The target is an acyl carrier protein from Cyanophyceae, with the sequence: MAKENIQVGANASDTESTSKTPTEVQQWLKNYVAELMEVAPETIDIGIPFDRYGLDSSAAIGLTGDLEDWLGIELDPTLLYDYPTIKALTQYLTTTVIAK

The starting design is an antibody Fv: VH: EVQLQESGPSLVKPSQTLSLTCSVTGDSVTSGKSSWIRKFPGNKLEYMGYIRSVDFTLYHPSLKSRISITRDTSKNQYYLQLNSVTTEDTATYYCARDSLDYWGQGTSVTVSS VL: DIVLTQSPATLSVTPGDSVSLSCRASQSISKYLHWYQQKSHESPRLLIKYASTLESGIPSRFSGSGSGTDFTLSINSVETEDFGMYFCQQNMMPRTTFGGGTKLEIK

In silico complex, binder last:
Amino acid sequence: MAKENIQVGANASDTESTSKTPTEVQQWLKNYVAELMEVAPETIDIGIPFDRYGLDSSAAIGLTGDLEDWLGIELDPTLLYDYPTIKALTQYLTTTVIAK
Amino acid sequence: EVQLQESGPSLVKPSQTLSLTCSVTGDSVTSGKSSWIRKFPGNKLEYMGYIRSVDFTLYHPSLKSRISITRDTSKNQYYLQLNSVTTEDTATYYCARDSLDYWGQGTSVTVSS
Amino acid sequence: DIVLTQSPATLSVTPGDSVSLSCRASQSISKYLHWYQQKSHESPRLLIKYASTLESGIPSRFSGSGSGTDFTLSINSVETEDFGMYFCQQNMMPRTTFGGGTKLEIK
Repeated sequence: MAKENIQVGANASDTESTSKTPTEVQQWLKNYVAELMEVAPETIDIGIPFDRYGLDSSAAIGLTGDLEDWLGIELDPTLLYDYPTIKALTQYLTTTVIAK
Repeated sequence: EVQLQESGPSLVKPSQTLSLTCSVTGDSVTSGKSSWIRKFPGNKLEYMGYIRSVDFTLYHPSLKSRISITRDTSKNQYYLQLNSVTTEDTATYYCARDSLDYWGQGTSVTVSS
Repeated sequence: DIVLTQSPATLSVTPGDSVSLSCRASQSISKYLHWYQQKSHESPRLLIKYASTLESGIPSRFSGSGSGTDFTLSINSVETEDFGMYFCQQNMMPRTTFGGGTKLEIK
């Protein structure tokens, strides 16, 4: 019984041993965009929209899915449309989704 | 529960294409993250890449020019294709799902003439 | 890439000894480090998530600690089934990486 996956979808807050901070969420998102753009994470501007960085709909869905896995929480499929920058998305996640 | 099983050849000649299959039961490859990892002689692990919904893929940079990860949702399988192999691709290959909490048993592949 | 450096490469012990395995990250990964065990002829098994959270079914003699760049896996009173490879893995980058491994072997 070494696997934790059973618990993620039903009780994400109960299966997480630690909460994510705004700094951690922001850095994770910078790392993600940087990986896709093949640049250093420190060059990523958190105020620039994801689509301006060239994230197409496939990459946006990929990011959202990886973010769900990392957070252990189900996320709205319209997430990157509603919060189109790292800054806006980080604020939303940390004040509304994770902080609860 | 979720089970993964790798299958494919154990011996491949240099310059050929290595093709492996991961058969999944107890979960659907339609969603989630489906990964390939390999372990070299000397016990080093390398995360090769993944495929997830809408066929989005993310690959190790050193493999991008010759790797392809695909899936067939009707068979509940996903696949590794590695082109132009050399002896340096000799490794045990694992399929793994989600946050690497489900692993196959591994399949040993030798690249040799 | 985030480089994870594990030390020592090999650790030879007698059952009953207590040991600590080190993993150091090339940049801060906060607490997003996981530990895996791989015994001979088996696939990797997840032991610890988020540096210190013991997975269900893993014996309590295993524990983890650390944050930022320095992480430790401890095994209190090694048992014969514990010999094998131990890998750390970071989950702070979209493409995960593994440490080089520590081999725990019988003295």

Heavy and light chain residues carry the prefixes H: and L:, numbered sequentially along each chain, and target residues have no prefix. All structures and binding effects here are computed, not measured.

The Fv sits on a largely helical, acidic face. CDR-H2 covers the stretch from S58 to D69, CDR-L3 lies along E24 to E35, and CDR-L1 reaches K20, E24 and W70. H:K33 forms a salt bridge with D66, as framework residue H:K64 does with E38. The starting design is the parent until a variant outranks it.

L:Y50H changes a CDR-L2 tyrosine that rests against S17 in a target loop. Predicted binding is essentially unchanged, and the parent stays. The histidine makes no steady contact, so the touch on S17 probably contributes little.

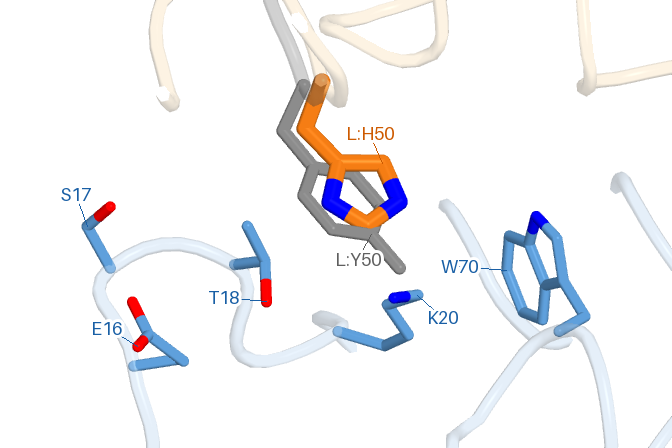
L:Y50H near S17, K20 and W70, with the old side chain in gray, the new one in orange and target residues in blue. These views use one predicted model apiece and draw its polar contacts as dashes; the text counts only contacts that most of the models share.

L:M93L replaces a CDR-L3 methionine that lies against N31. The variant ranks lower. Leucine still meets N31, but the pose shifts, L:M92 loses its backbone hydrogen bond to N31, and L:P94 leaves E35. A branched side chain may fit poorly here and displace its neighbors.

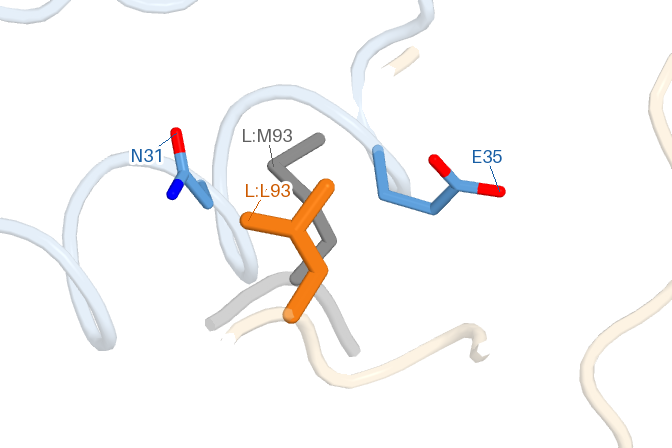
L:M93L with N31 and E35.

H:F56L alters the CDR-H2 phenylalanine that packs against L36, S58, A59 and G62. Predicted affinity is far lower, and the complex cannot be placed with confidence. Small residues such as alanine and glycine leave a shallow surface that a flat ring probably covers better than leucine can.

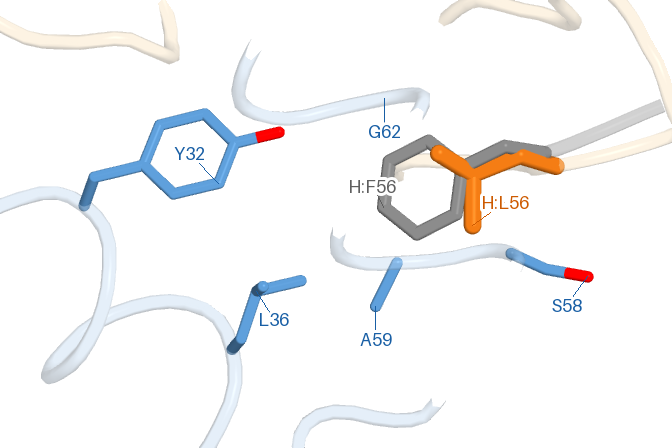
H:F56L with L36, S58, A59 and G62.

In CDR-L1, L:Y32T swaps out a tyrosine that touches K20, E24 and W70 and hydrogen-bonds to E24. Predicted binding is reduced. Threonine contacts only W70, with a hydrogen bond, and the pose moves. H:K33 gains a salt bridge with D69, but H:R52 loses its bond to the G65 backbone and H:L58 leaves E35. Threonine may be too short to hold E24 as well as W70.

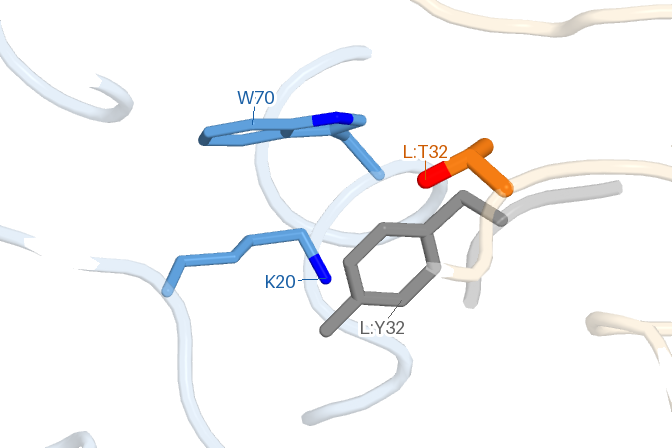
L:Y32T with K20 and W70, the old binder laid onto the new pose.

L:P94D and L:R95Y together change a proline nestled against N31, Y32 and E35 and an arginine that forms a salt bridge with E35. The pair is predicted to destabilize the complex greatly, and no reliable pose emerges. Removing a positive charge and adding a negative one beside E35 is a plausible cause, though neither mutation can be blamed alone.

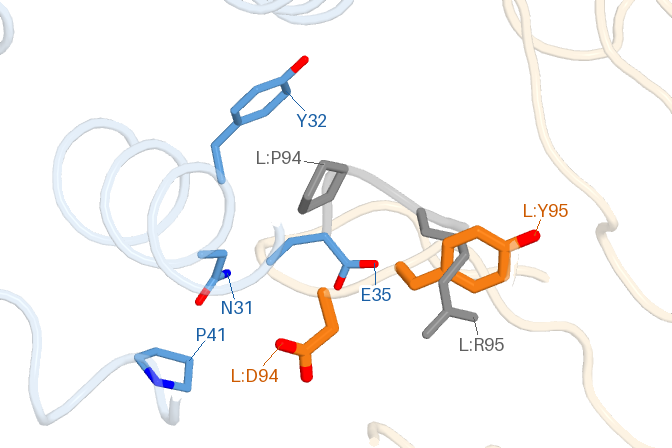
L:P94D and L:R95Y with N31, Y32 and E35, the variant laid onto the parent's pose.

H:R52V replaces the CDR-H2 arginine that lies over G62, G65 and D66, hydrogen-bonds to the G65 backbone and forms salt bridges with D66 and D69. This variant ranks far lower. Its placement is uncertain, but valine has neither the reach nor the charge to engage those aspartates.

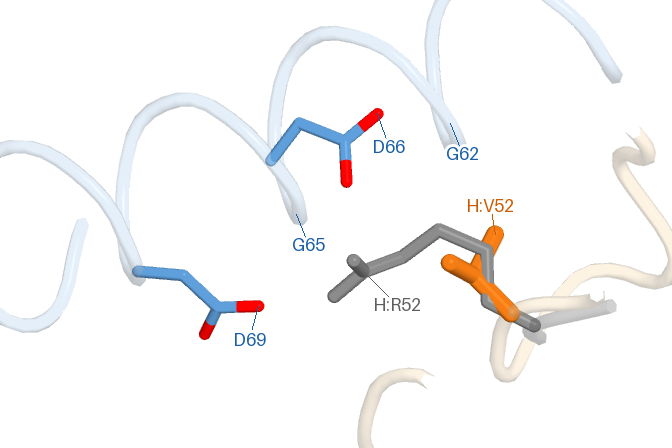
H:R52V with G62, G65, D66 and D69, the variant laid onto the parent's pose.

L:P94Y changes only the proline against N31, Y32 and E35. It is a much poorer predicted binder, with no dependable pose. Position 94 is thus sensitive even with L:R95 intact, perhaps because proline both shapes the loop and fits compactly against the helix.

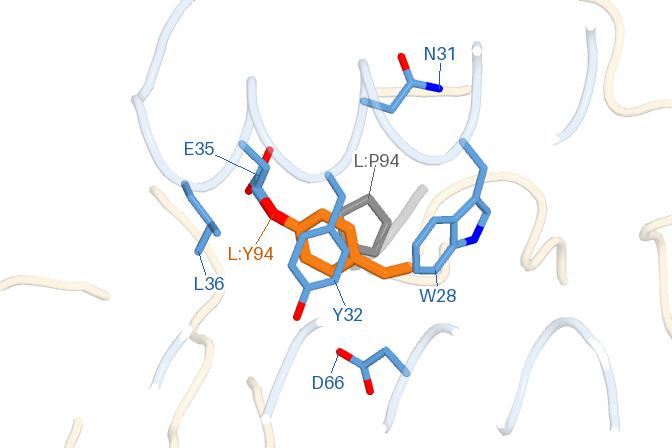
L:P94Y with N31, Y32, E35 and L36.

H:L100G and L:M93P combine a change at a CDR-H3 leucine that has no steady contact with one at the methionine on N31. Predicted affinity is lower. The glycine stays off the target, while the proline touches W28, N31 and Y32. The pose shifts, costing the hydrogen bonds from L:K31 to the S19 backbone and from the L:N91 backbone to W70, along with L:M92's packing on E24. Either mutation could be reshaping its loop.

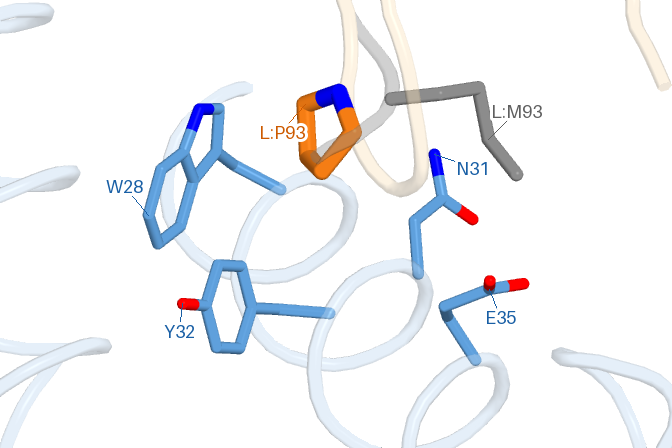
L:M93P with W28, N31 and Y32.

H:F56H puts a smaller, polar ring in place of the phenylalanine on L36, S58, A59 and G62. Predicted binding is reduced, though less severely than with leucine. Histidine keeps A59 and G62 and hydrogen-bonds to Y32, but loses L36 and S58. A ring seems to preserve part of the fit, without the new bond repaying the lost nonpolar coverage.

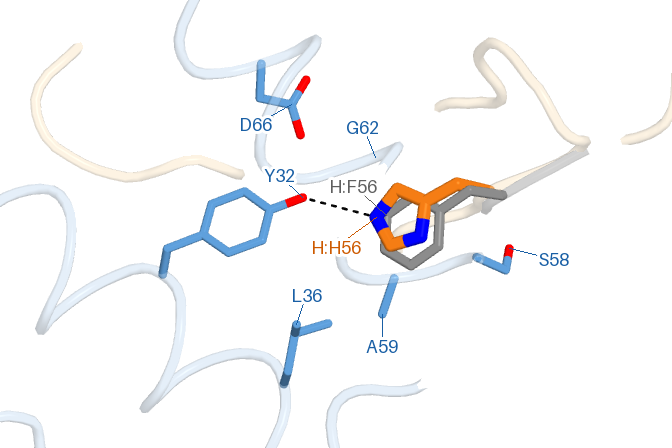
H:F56H with Y32, L36, S58, A59 and G62.

H:R52N substitutes a neutral amide for the arginine that engages G65, D66 and D69. The variant ranks far lower and has no trustworthy pose. Taken with the valine result, this suggests that polarity is not enough and that the site needs length, positive charge or both.

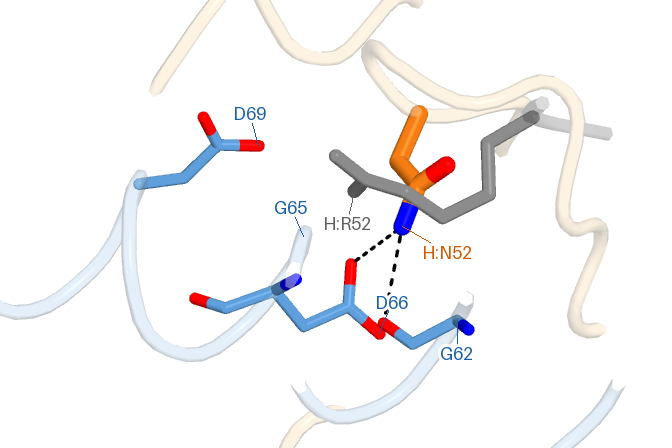
H:R52N with G62, G65, D66 and D69.

H:F56M brings a flexible nonpolar chain to the phenylalanine's patch at L36, S58, A59 and G62. Predicted affinity is much lower. Methionine touches Y32, S58 and G62 but misses L36 and A59, and the light chain loses the L:K31 bond to S19 and the L:M92 contact with E24. As with leucine, hydrophobicity apparently cannot replace the ring's shape.

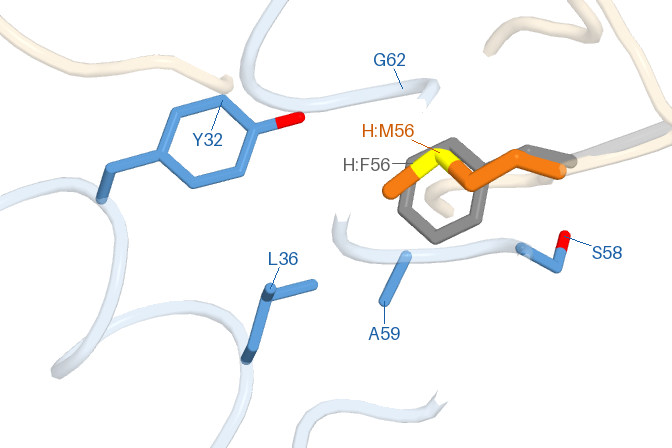
H:F56M with Y32, L36, S58, A59 and G62.

L:N91D adds a negative charge at a CDR-L3 residue whose backbone hydrogen-bonds to W70. This is predicted to destabilize the complex strongly. The aspartate only grazes W28 and W70, and L:K31 loses its bond to S19, although L:Y50 picks up E16. A carboxylate is probably costly beside tryptophans on an already acidic face.

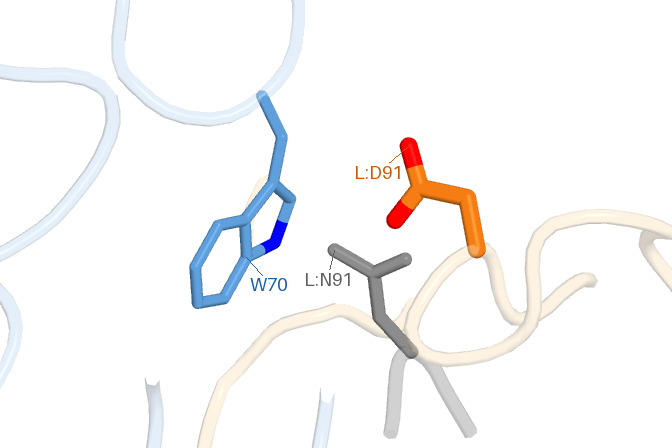
L:N91D with W70.

L:M92Y replaces a methionine that packs along E24, Q27 and W28 and bonds to N31 through its backbone. The result is a far poorer predicted binder. Tyrosine merely brushes Q27, W28 and N31, the pose shifts, and CDR-L1 loses contacts with E24 and S19. The rigid ring likely cannot follow the helix surface as methionine does.

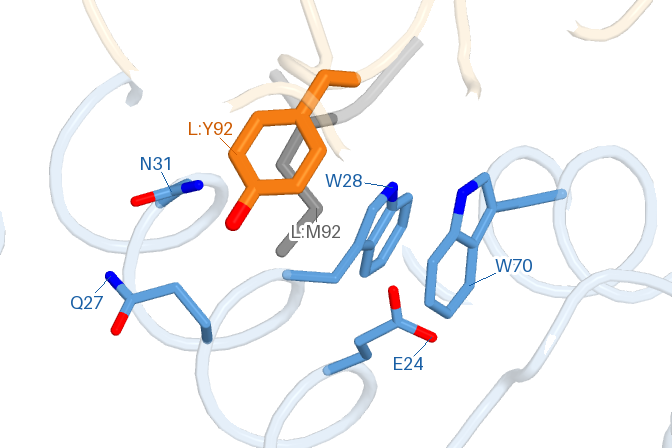
L:M92Y with E24, Q27, W28 and N31.

L:S56Y enlarges a CDR-L2 serine that has no steady target contact. Predicted binding is about the same, and the starting design remains the parent. Tyrosine finds no lasting partner either, consistent with a position outside the interface.

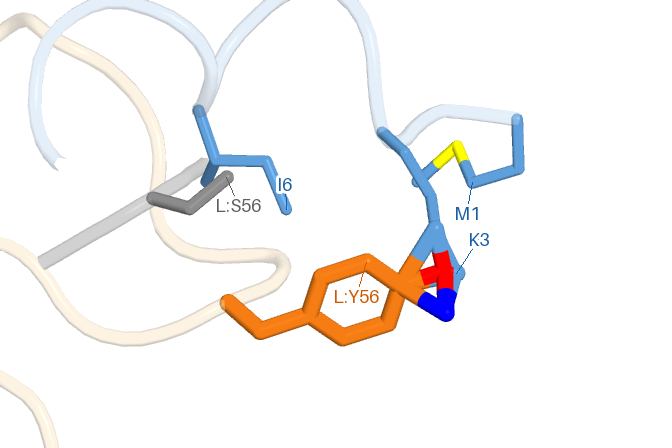
L:S56Y with M1, K3 and I6.

L:T96L changes a CDR-L3 threonine that also lacks steady contact. Predicted binding is improved, and this variant becomes the parent. Leucine does not engage the target, but neighboring L:R95 now packs against E35. The contacts explain little here, though the effect may come indirectly through the loop's shape.

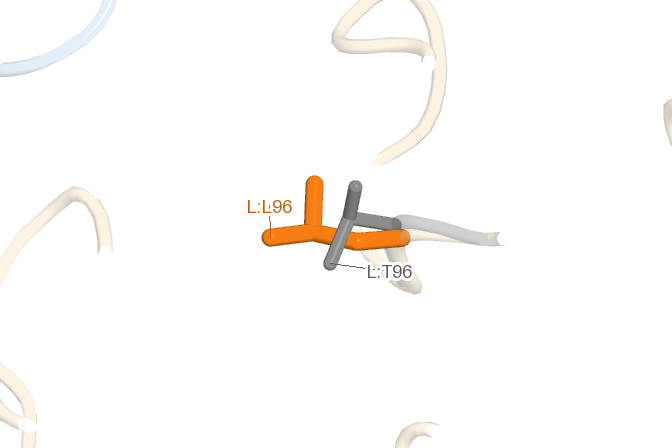
L:T96L, with no target residue close enough to be drawn.

H:S99N and L:Y32N change a CDR-H3 serine with no steady contact and the tyrosine on K20, E24 and W70, which in this parent hydrogen-bonds to E24 and the S19 backbone. The variant ranks higher, and both mutations are carried forward. H:N99 bonds to the D69 backbone, while L:N32 bonds to E24 and W70 and packs against W70. L:Y50 also settles on W70 and bonds to its backbone, although the hydrogen bonds of L:S30 to E24 and L:N91 to W70 are lost. Asparagine may succeed in linking E24 and W70 where threonine held only W70, but the credit cannot be divided between the mutations.

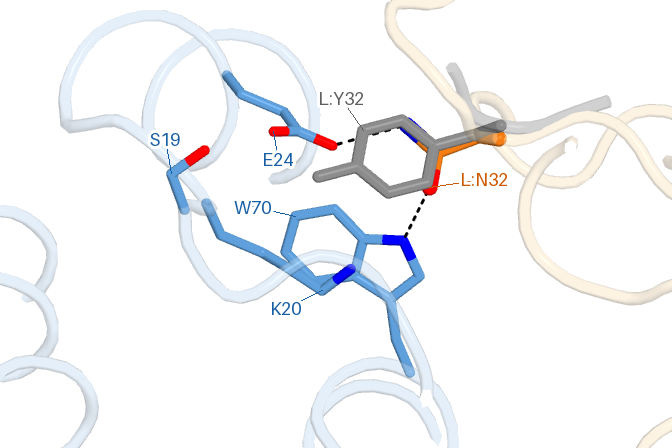
L:Y32N with S19, K20, E24 and W70.

L:M93S shrinks the methionine that lies against N31. Predicted affinity is higher, and the mutation is kept. Serine touches the same residue, so the contacts do not account for the gain. A small polar side chain may sit beside N31 without the disturbance seen in the leucine and proline variants, although those had a different parent.

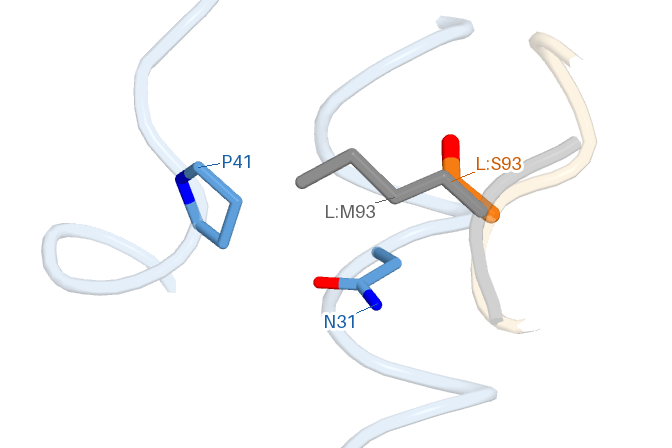
L:M93S with N31 and P41.

The best design carries H:S99N, L:Y32N, L:M93S and L:T96L. It ranks far higher than the start and has a confidently predicted interface, although the H:N99 bond to D69 is not among its steady contacts. Its sequence is: VH: EVQLQESGPSLVKPSQTLSLTCSVTGDSVTSGKSSWIRKFPGNKLEYMGYIRSVDFTLYHPSLKSRISITRDTSKNQYYLQLNSVTTEDTATYYCARDNLDYWGQGTSVTVSS VL: DIVLTQSPATLSVTPGDSVSLSCRASQSISKNLHWYQQKSHESPRLLIKYASTLESGIPSRFSGSGSGTDFTLSINSVETEDFGMYFCQQNMSPRLTFGGGTKLEIK

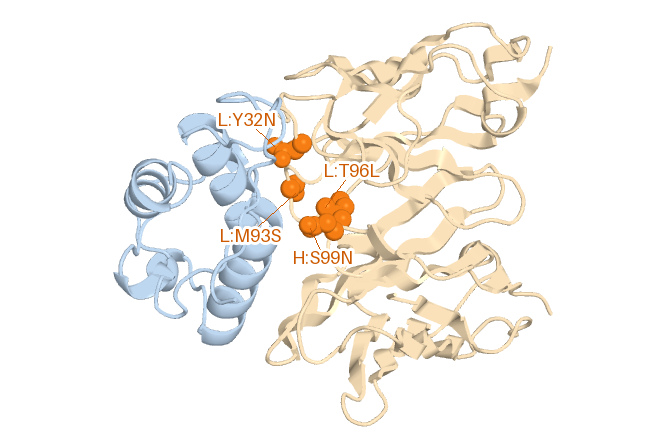
The whole final complex, with the target in pale blue, the binder in pale orange and side chains that differ from the start as orange spheres.

Against this target, the predictions favor keeping the CDR-H2 core: a long, positive arginine at H:52 for D66 and D69, and phenylalanine at H:56 over L36, S58, A59 and G62. H:K33, H:Y50 and H:K64 add persistent polar contacts, though their importance is untested. Along the helix from E24 to E35, the favored residues are a flexible methionine at L:92, a small serine at L:93 and a compact proline at L:94, with L:R95 retained beside E35 and leucine at L:96 off the interface. Asparagine at L:32, linking E24 and W70, is favored in combination with H:S99N. The predictions argue against short neutral residues at H:52, non-aromatic or polar replacements at H:56, threonine at L:32, leucine at L:93, tyrosine at L:92 or L:94, and added negative charge in CDR-L3.